Engineer: The target is an AP2 domain-containing protein from Cupriavidus: MKNNQKQYTVAVHPIQQHPGRWFATYVVSRYENGREHVLESRSLRESLHRTEAKAKHAARRAGEVAISRLAGNFLSTHVGR

The starting design is a 77-residue minibinder: MEEELRRWFERQAGKLEGSNRVRFEINADDLLDLIEQGEADPEVIRIWQRQFAKIFREAGEEEGLESLVEIFRELLQ

Backbone model:
Amino acid sequence: MKNNQKQYTVAVHPIQQHPGRWFATYVVSRYENGREHVLESRSLRESLHRTEAKAKHAARRAGEVAISRLAGNFLSTHVGR
Amino acid sequence: MEEELRRWFERQAGKLEGSNRVRFEINADDLLDLIEQGEADPEVIRIWQRQFAKIFREAGEEEGLESLVEIFRELLQ
Repeated sequence: MKNNQKQYTVAVHPIQQHPGRWFATYVVSRYENGREHVLESRSLRESLHRTEAKAKHAARRAGEVAISRLAGNFLSTHVGR
Repeated sequence: MEEELRRWFERQAGKLEGSNRVRFEINADDLLDLIEQGEADPEVIRIWQRQFAKIFREAGEEEGLESLVEIFRELLQ
């Protein structure tokens, strides 16, 4: 098994729509045998932020919540590799 | 111009994989929405050019960086 472990990652990519307007964007992936599998990506356009830092923080929180949900689904529905 | 940009986005996304491709597609959709709404002035377009450049650099897509300069120069005219 790689590092595997069933390792979930969240990448946060806040998007600046224009000056003073940022929104949270994240991508959740799982790595298996060094290979990236994107499980969920979301752009939270309804949660606009005035700064990059706030959008990044919101994206991190949302991505961590998504990992918790996906990890629960994975254990209940996924058959190992 | 917009149709040319859409085809450019499709072509570039096809060269990307995984989270890099997903990130690119999200950004592309958002910029296209701004253009359709008439909200993409030159300052906004330059902000987006920097964001796309970051995606290409992180993905190691050097041809994309050069192509980005060309298509965005056309957008700014």

Where does it sit?

Analyst: Its second and third helices lie against the target's strands, meeting nonpolar Ile15, Phe23 and Val38, polar His13, Gln16 and Gln17, and charged Glu36 and Arg45. Every structure and binding verdict here is computed, not measured.

Engineer: The first trial makes binder mutations S19L, D30L and V44Q. What happens?

Analyst: Ser19 hydrogen-bonds to target Glu36, Asp30 meets target Phe23 and Arg45, and Val44 touches target His18. Predicted binding is much weaker, with no reliable placement. Losing polar partners for two target charges may contribute.

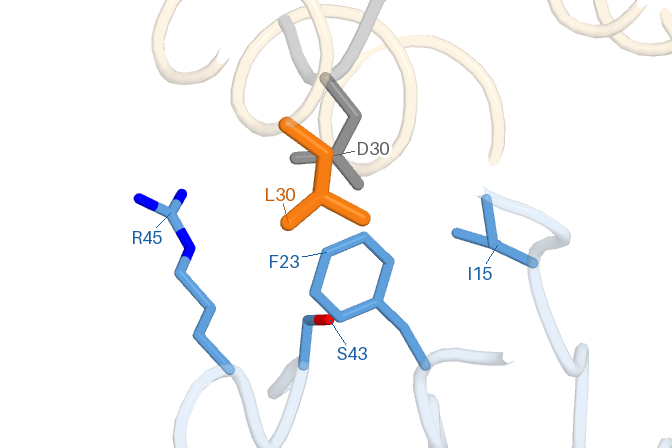
D30L, with the old side chain gray, the new one orange, and target Ile15, Phe23 and Arg45 blue. In every panel, a dashed line is a polar contact in that particular model; a bond that most other predictions lack is treated as absent in the text.

Engineer: What about R23Y, E61R and E74K?

Analyst: Arg23 hydrogen-bonds to target His13, while neither glutamate has a steady target partner. Predicted affinity decreases. Tyr23 still lies against His13 but lacks the hydrogen bond, a plausible cost.

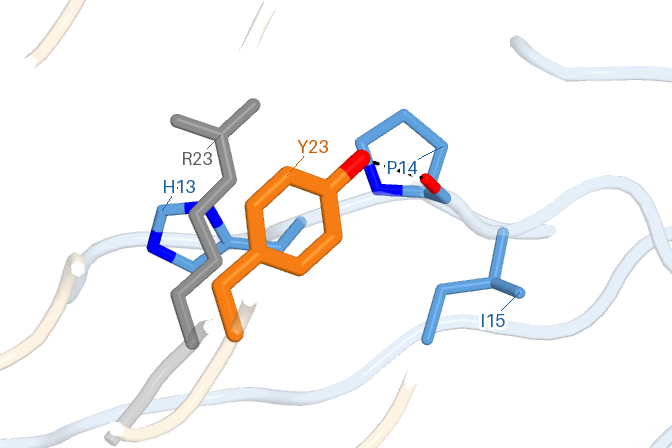
R23Y beside target His13, Pro14 and Ile15.

Engineer: And R23E with N27L?

Analyst: Arg23 holds target His13, and Asn27, a turn along helix 2, rests on target Ile15. Predicted binding is sharply reduced. No dependable pose emerges, perhaps because the arginine's contact is gone.

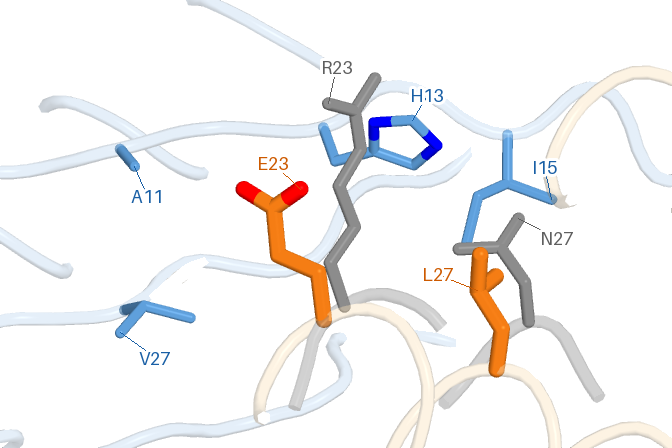
R23E and N27L near target His13 and Ile15.

Engineer: How do I26A and W48F fare?

Analyst: Ile26 touches target Thr25. Trp48, on helix 3, covers target Ile15 and Gln17 and hydrogen-bonds to the latter's backbone. The pair is predicted to weaken binding greatly. Placement is uncertain; shrinking both may remove too much packing in this design.

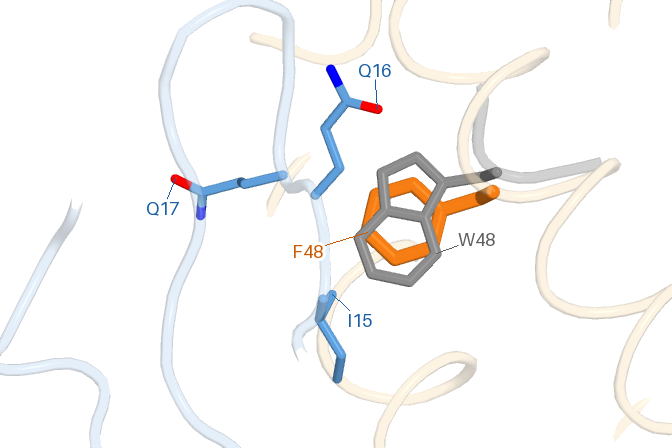
W48F overlaid on the earlier pose, by target Ile15 and Gln17.

Engineer: What do G18P, D33Q and Q51N do?

Analyst: Loop residue Gly18 grazes target Glu36 and Val38, Asp33 forms a salt bridge with target Arg45, and Gln51 lies against target Gln16, bonding to its backbone. Predicted binding is weaker. Asn51 keeps only the hydrogen bond and neutral Gln33 loses the bridge, which may outweigh a new one between binder Lys54 and target Glu52.

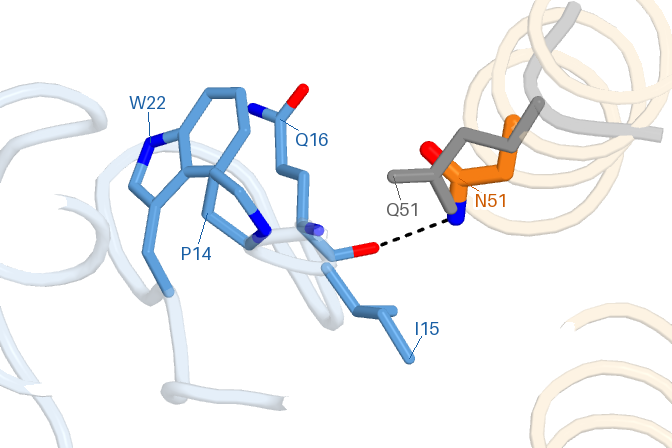
Q51N near target Ile15 and Gln16.

Engineer: Suppose R23E accompanies W48F?

Analyst: Arg23 bonds to target His13, and Trp48 to the backbone of target Gln17. The variant is far inferior by the score. Its pose is unresolved, possibly because both helices give up a hydrogen bond donor.

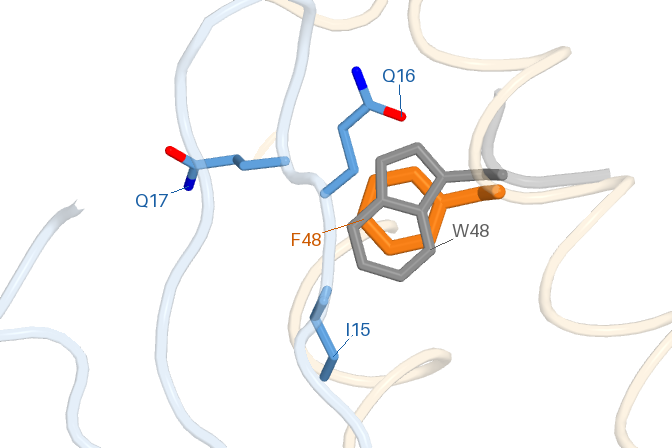
W48F placed on the earlier pose, with target Ile15, Gln16 and Gln17.

Engineer: And R23K with I26S?

Analyst: The original residues contact target His13 and Thr25, respectively. Predicted affinity decreases steeply, and no clear arrangement appears. Lysine keeps the charge but may not reproduce arginine's bonding geometry, though the polar serine could equally be responsible.

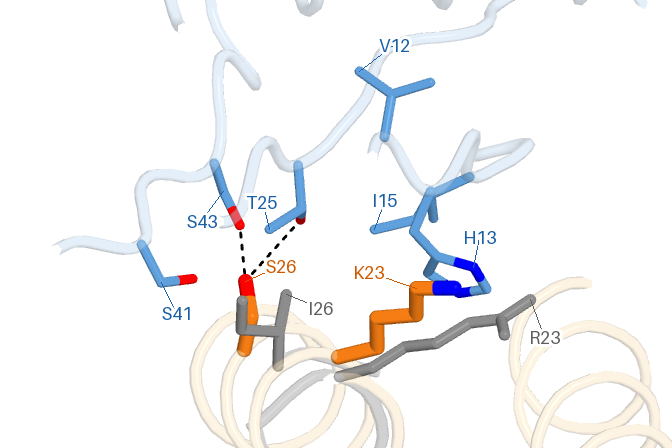
I26S and R23K near target His13, Ile15 and Thr25.

Engineer: What comes of V22L, D33H and I47V?

Analyst: Val22 touches target Val38, Asp33 pairs with target Arg45, and Ile47 rests on target Gln16 and Pro19. Predicted binding is greatly reduced. With no trustworthy structure, I can only suspect the lost charge and altered packing.

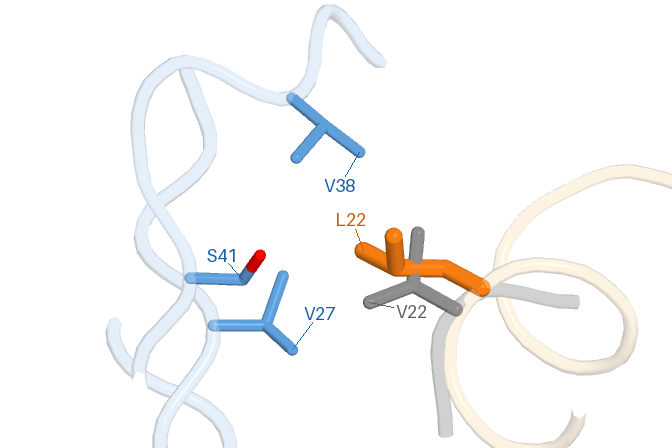
V22L among target Val27, Val38 and Ser41.

Engineer: How about D30I and I47W?

Analyst: Asp30 meets target Phe23 and Arg45; Ile47 meets target Gln16 and Pro19. These mutations are predicted to weaken binding severely. The binder finds no convincing position, and tryptophan may be too bulky here.

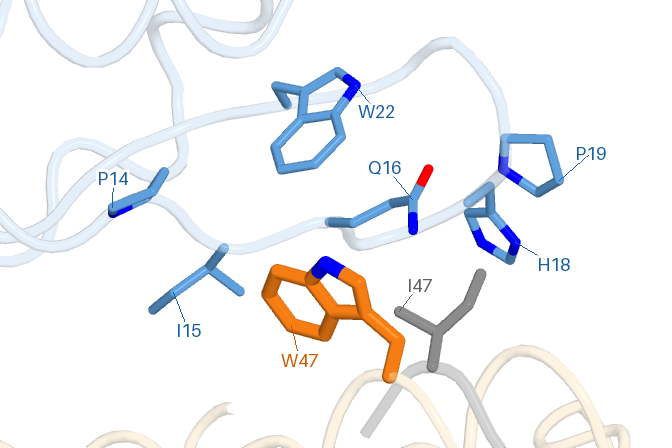
I47W beside target Gln16, His18 and Pro19.

Engineer: And D30T, L34N and Q51L?

Analyst: Asp30 pairs with target Arg45, Leu34 touches target Gln17, and Gln51 bonds to the backbone of target Gln16. Predicted binding is far weaker, leaving the pose in doubt. Leucine's side chain cannot make that hydrogen bond, one possible cause.

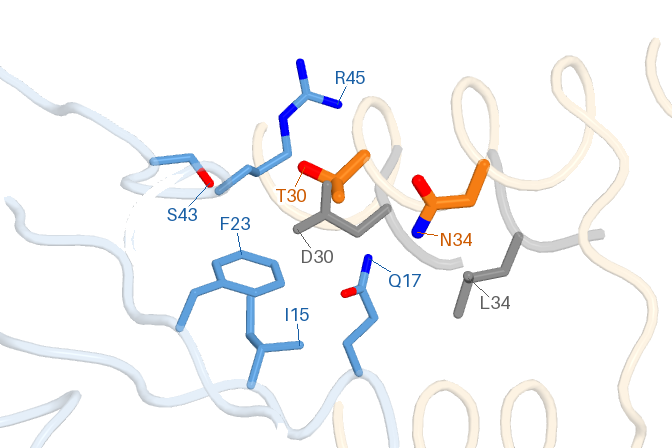
D30T and L34N near target Gln17, Phe23 and Arg45.

Engineer: What follows from S19Y, R23T and I26Y?

Analyst: These helix 2 positions face target Glu36, His13 and Thr25, in that order. Predicted affinity decreases sharply. There is no reliable complex to inspect, but two added rings could crowd the helix off the strands.

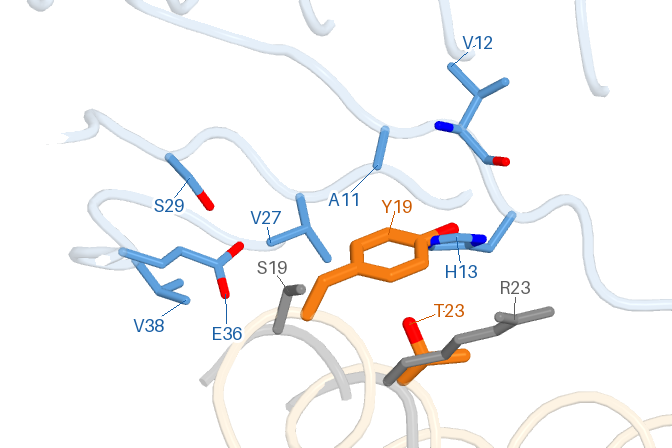
S19Y and R23T overlaid on the earlier pose, near target His13 and Glu36.

Engineer: What about D30V with W48N?

Analyst: Asp30 contacts target Phe23 and Arg45, and Trp48 target Ile15 and Gln17. Predicted binding is essentially unchanged, so the starting design remains the current lead. Val30 keeps only Phe23, and Asn48 has no steady partner. The contacts don't explain why this costs so little.

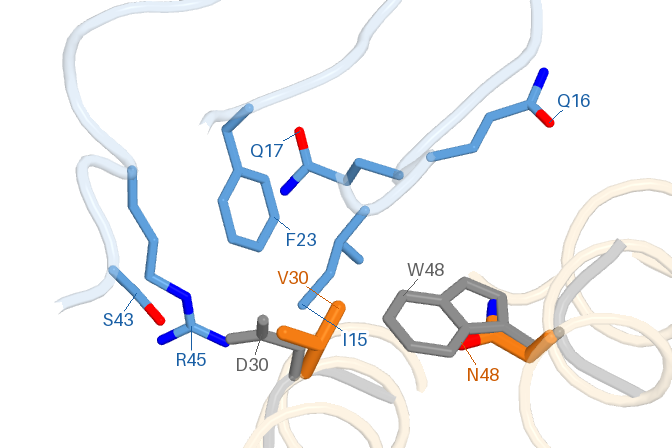
D30V and W48N with target Ile15, Gln17, Phe23 and Arg45.

Engineer: And D30K, W48F and E58D?

Analyst: Asp30 and Trp48 have those same partners, while Glu58 makes no steady target contact. Predicted binding is improved, and this becomes the current lead. Lys30 lies against target Gln17 and Phe23, and Phe48 retains Gln17. Binder Ser19 and Val22 gain target Val27, with Val22 leaving target Val38, and binder Ile26 gains target Ile15. Helix 2 may be settling into a better fit.

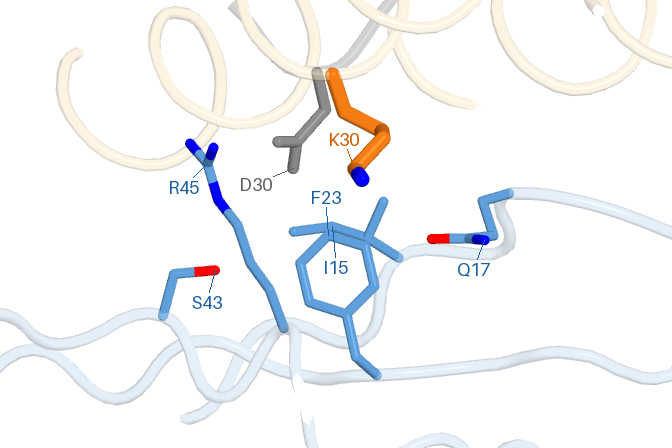
D30K beside target Gln17, Phe23 and Arg45.

Engineer: On that design, what do S19E and L34Y do?

Analyst: Ser19 touches target Val27 and bonds to target Glu36; Leu34 skims target Gln17 and His18. The result is far inferior by the score, with no settled pose. Repulsion between the new glutamate and Glu36 may contribute.

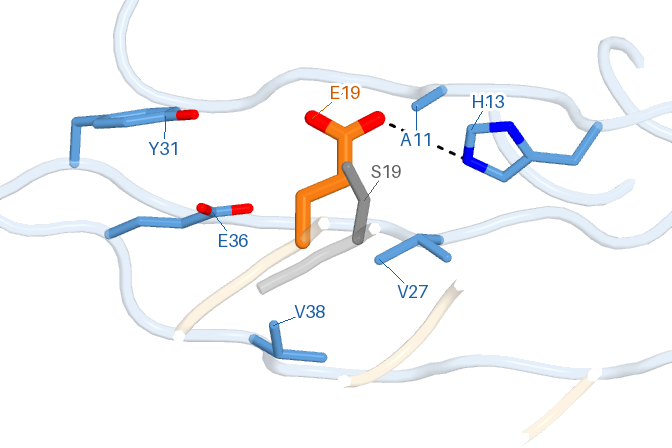
S19E near target Val27, Glu36 and Val38.

Engineer: What about K30D and F48W?

Analyst: Both current residues touch target Gln17, and Lys30 also meets target Phe23. Predicted binding is reduced. The bridge to target Arg45 and the bond to Gln17's backbone return, but helix 2 loses packing through Val22 and Ile26. Only E58D remains here, so the earlier gain probably depends on Lys30, Phe48 or both.

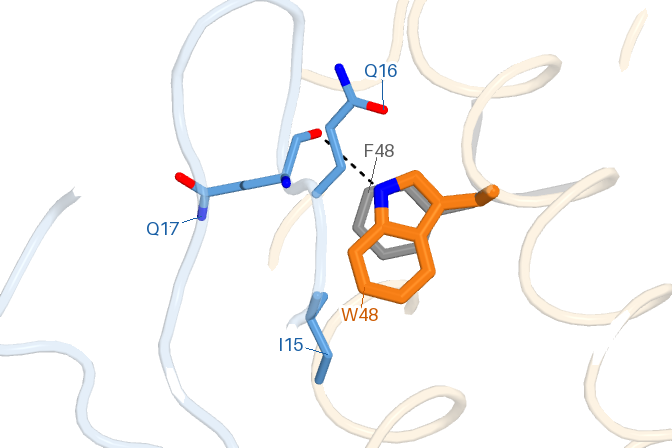
F48W beside target Ile15, Gln16 and Gln17.

Engineer: How do I26A and D33E fare?

Analyst: Ile26 now contacts target Ile15, Phe23 and Ser43, and Asp33 pairs with target Arg45. Predicted affinity increases, and both mutations join the current lead. Glu33 keeps the bridge, Ala26 makes only glancing contact, and binder Val22 gains target Ser41. A smaller side chain and a longer acid may let the helix sit more comfortably. Ala26 with Phe48 fares badly in the starting design, so context appears to matter.

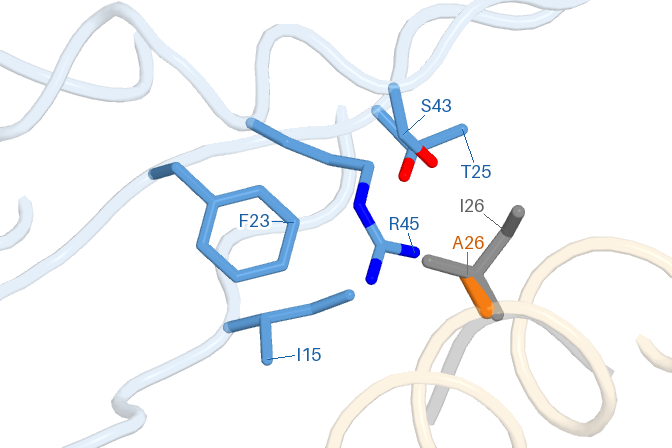
I26A among target Ile15, Phe23, Thr25 and Ser43.

Engineer: And S19G, D29I and E33P?

Analyst: Ser19 bonds to target Glu36, while Asp29 brushes target Arg45 and Glu33 pairs with it. Predicted binding is much weaker, and placement is unreliable. Proline removes the acid, and both it and glycine could destabilize the helix.

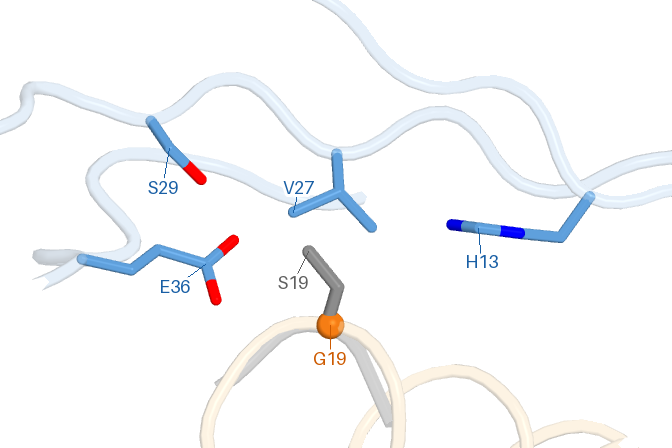
S19G laid over the earlier pose, near target Val27 and Glu36.

Engineer: What happens with S19K, R23L and K30T?

Analyst: The current residues hydrogen-bond to target Glu36, His13 and Gln17, respectively. The set is predicted to weaken binding. Lys19 touches target Val27, Leu23 target His13 and Thr25, and Thr30 target Gln17 and Phe23. That packing apparently cannot replace the hydrogen bonds.

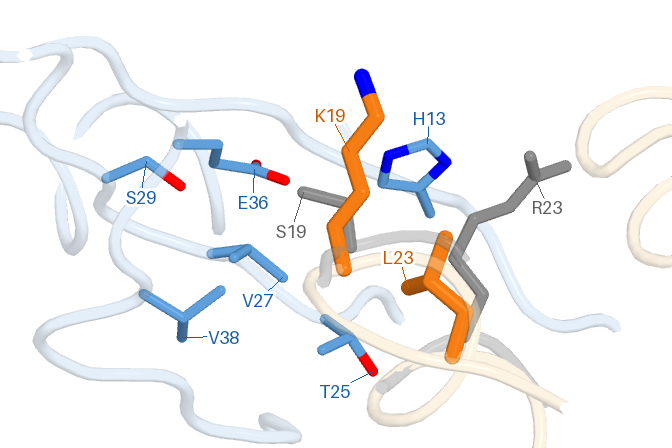
S19K and R23L near target His13, Thr25, Val27 and Glu36.

Engineer: And A26L, K30T and F48N?

Analyst: Ala26 grazes target Ile15, Thr25 and Ser43, Lys30 meets target Gln17 and Phe23, and Phe48 covers target Ile15 and Gln17. Predicted affinity decreases greatly. Thr30 touches Ile15 and bonds to target Arg45, but Leu26 adds little and Asn48 only skims target Gln16. Binder Val22 trades target Val27 and Ser41 for Val38. Since Asn48 is tolerated alongside Val30, the combination may be at fault.

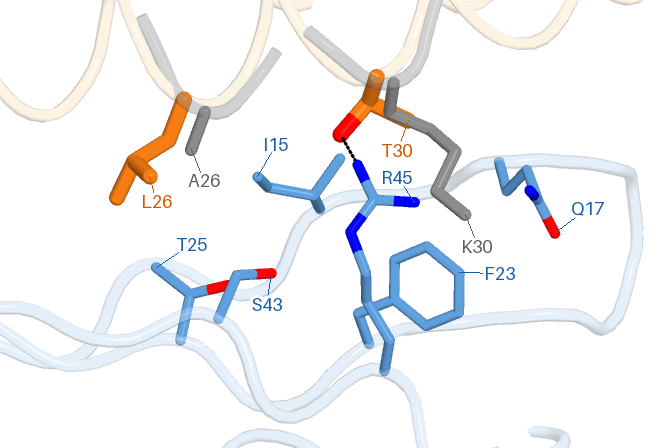
K30T and A26L near target Ile15, Thr25 and Arg45.

Engineer: Which design comes out best?

Analyst: The one carrying I26A, D30K, D33E, W48F and E58D: MEEELRRWFERQAGKLEGSNRVRFEANADKLLELIEQGEADPEVIRIFQRQFAKIFRDAGEEEGLESLVEIFRELLQ

Its predicted binding is far stronger than the starting design's, and its interface is confidently modelled.

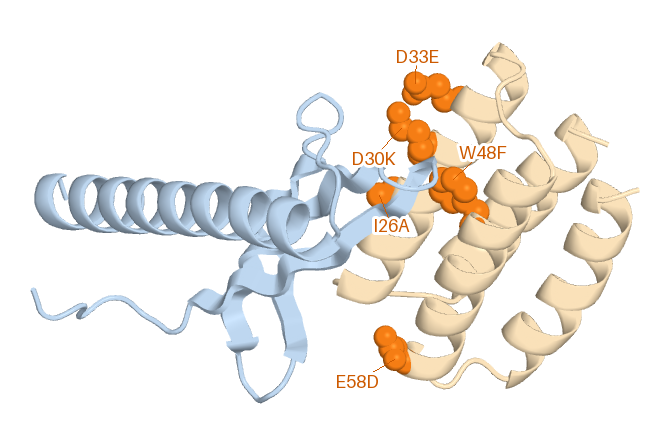
The final complex, with the target pale blue, the binder pale orange and the mutated side chains as orange spheres.

Engineer: So what does this target want?

Analyst: On helix 2, the predictions favor hydrogen bonds from Ser19 to target Glu36 and from Arg23 to target His13, plus an acid at 33 for target Arg45. Val22 rests on target Val27 and Ser41, and Asn27 on target Ile15. Position 30 needs no acid: lysine reaches target Gln17 and Phe23 despite Arg45's nearby positive charge, and in that setting a small residue suits 26.

On helix 3, the favored design has Val44 and Ile47 packing around target His18 and Pro19, Phe48 covering target Ile15 and Gln17, and Gln51 bonding to the backbone of target Gln16.

The predictions argue against replacing binder Ser19 or Arg23, removing the acid at 33, or placing large rings at 26 or 47. Because the mutations come in groups, these preferences are best kept together.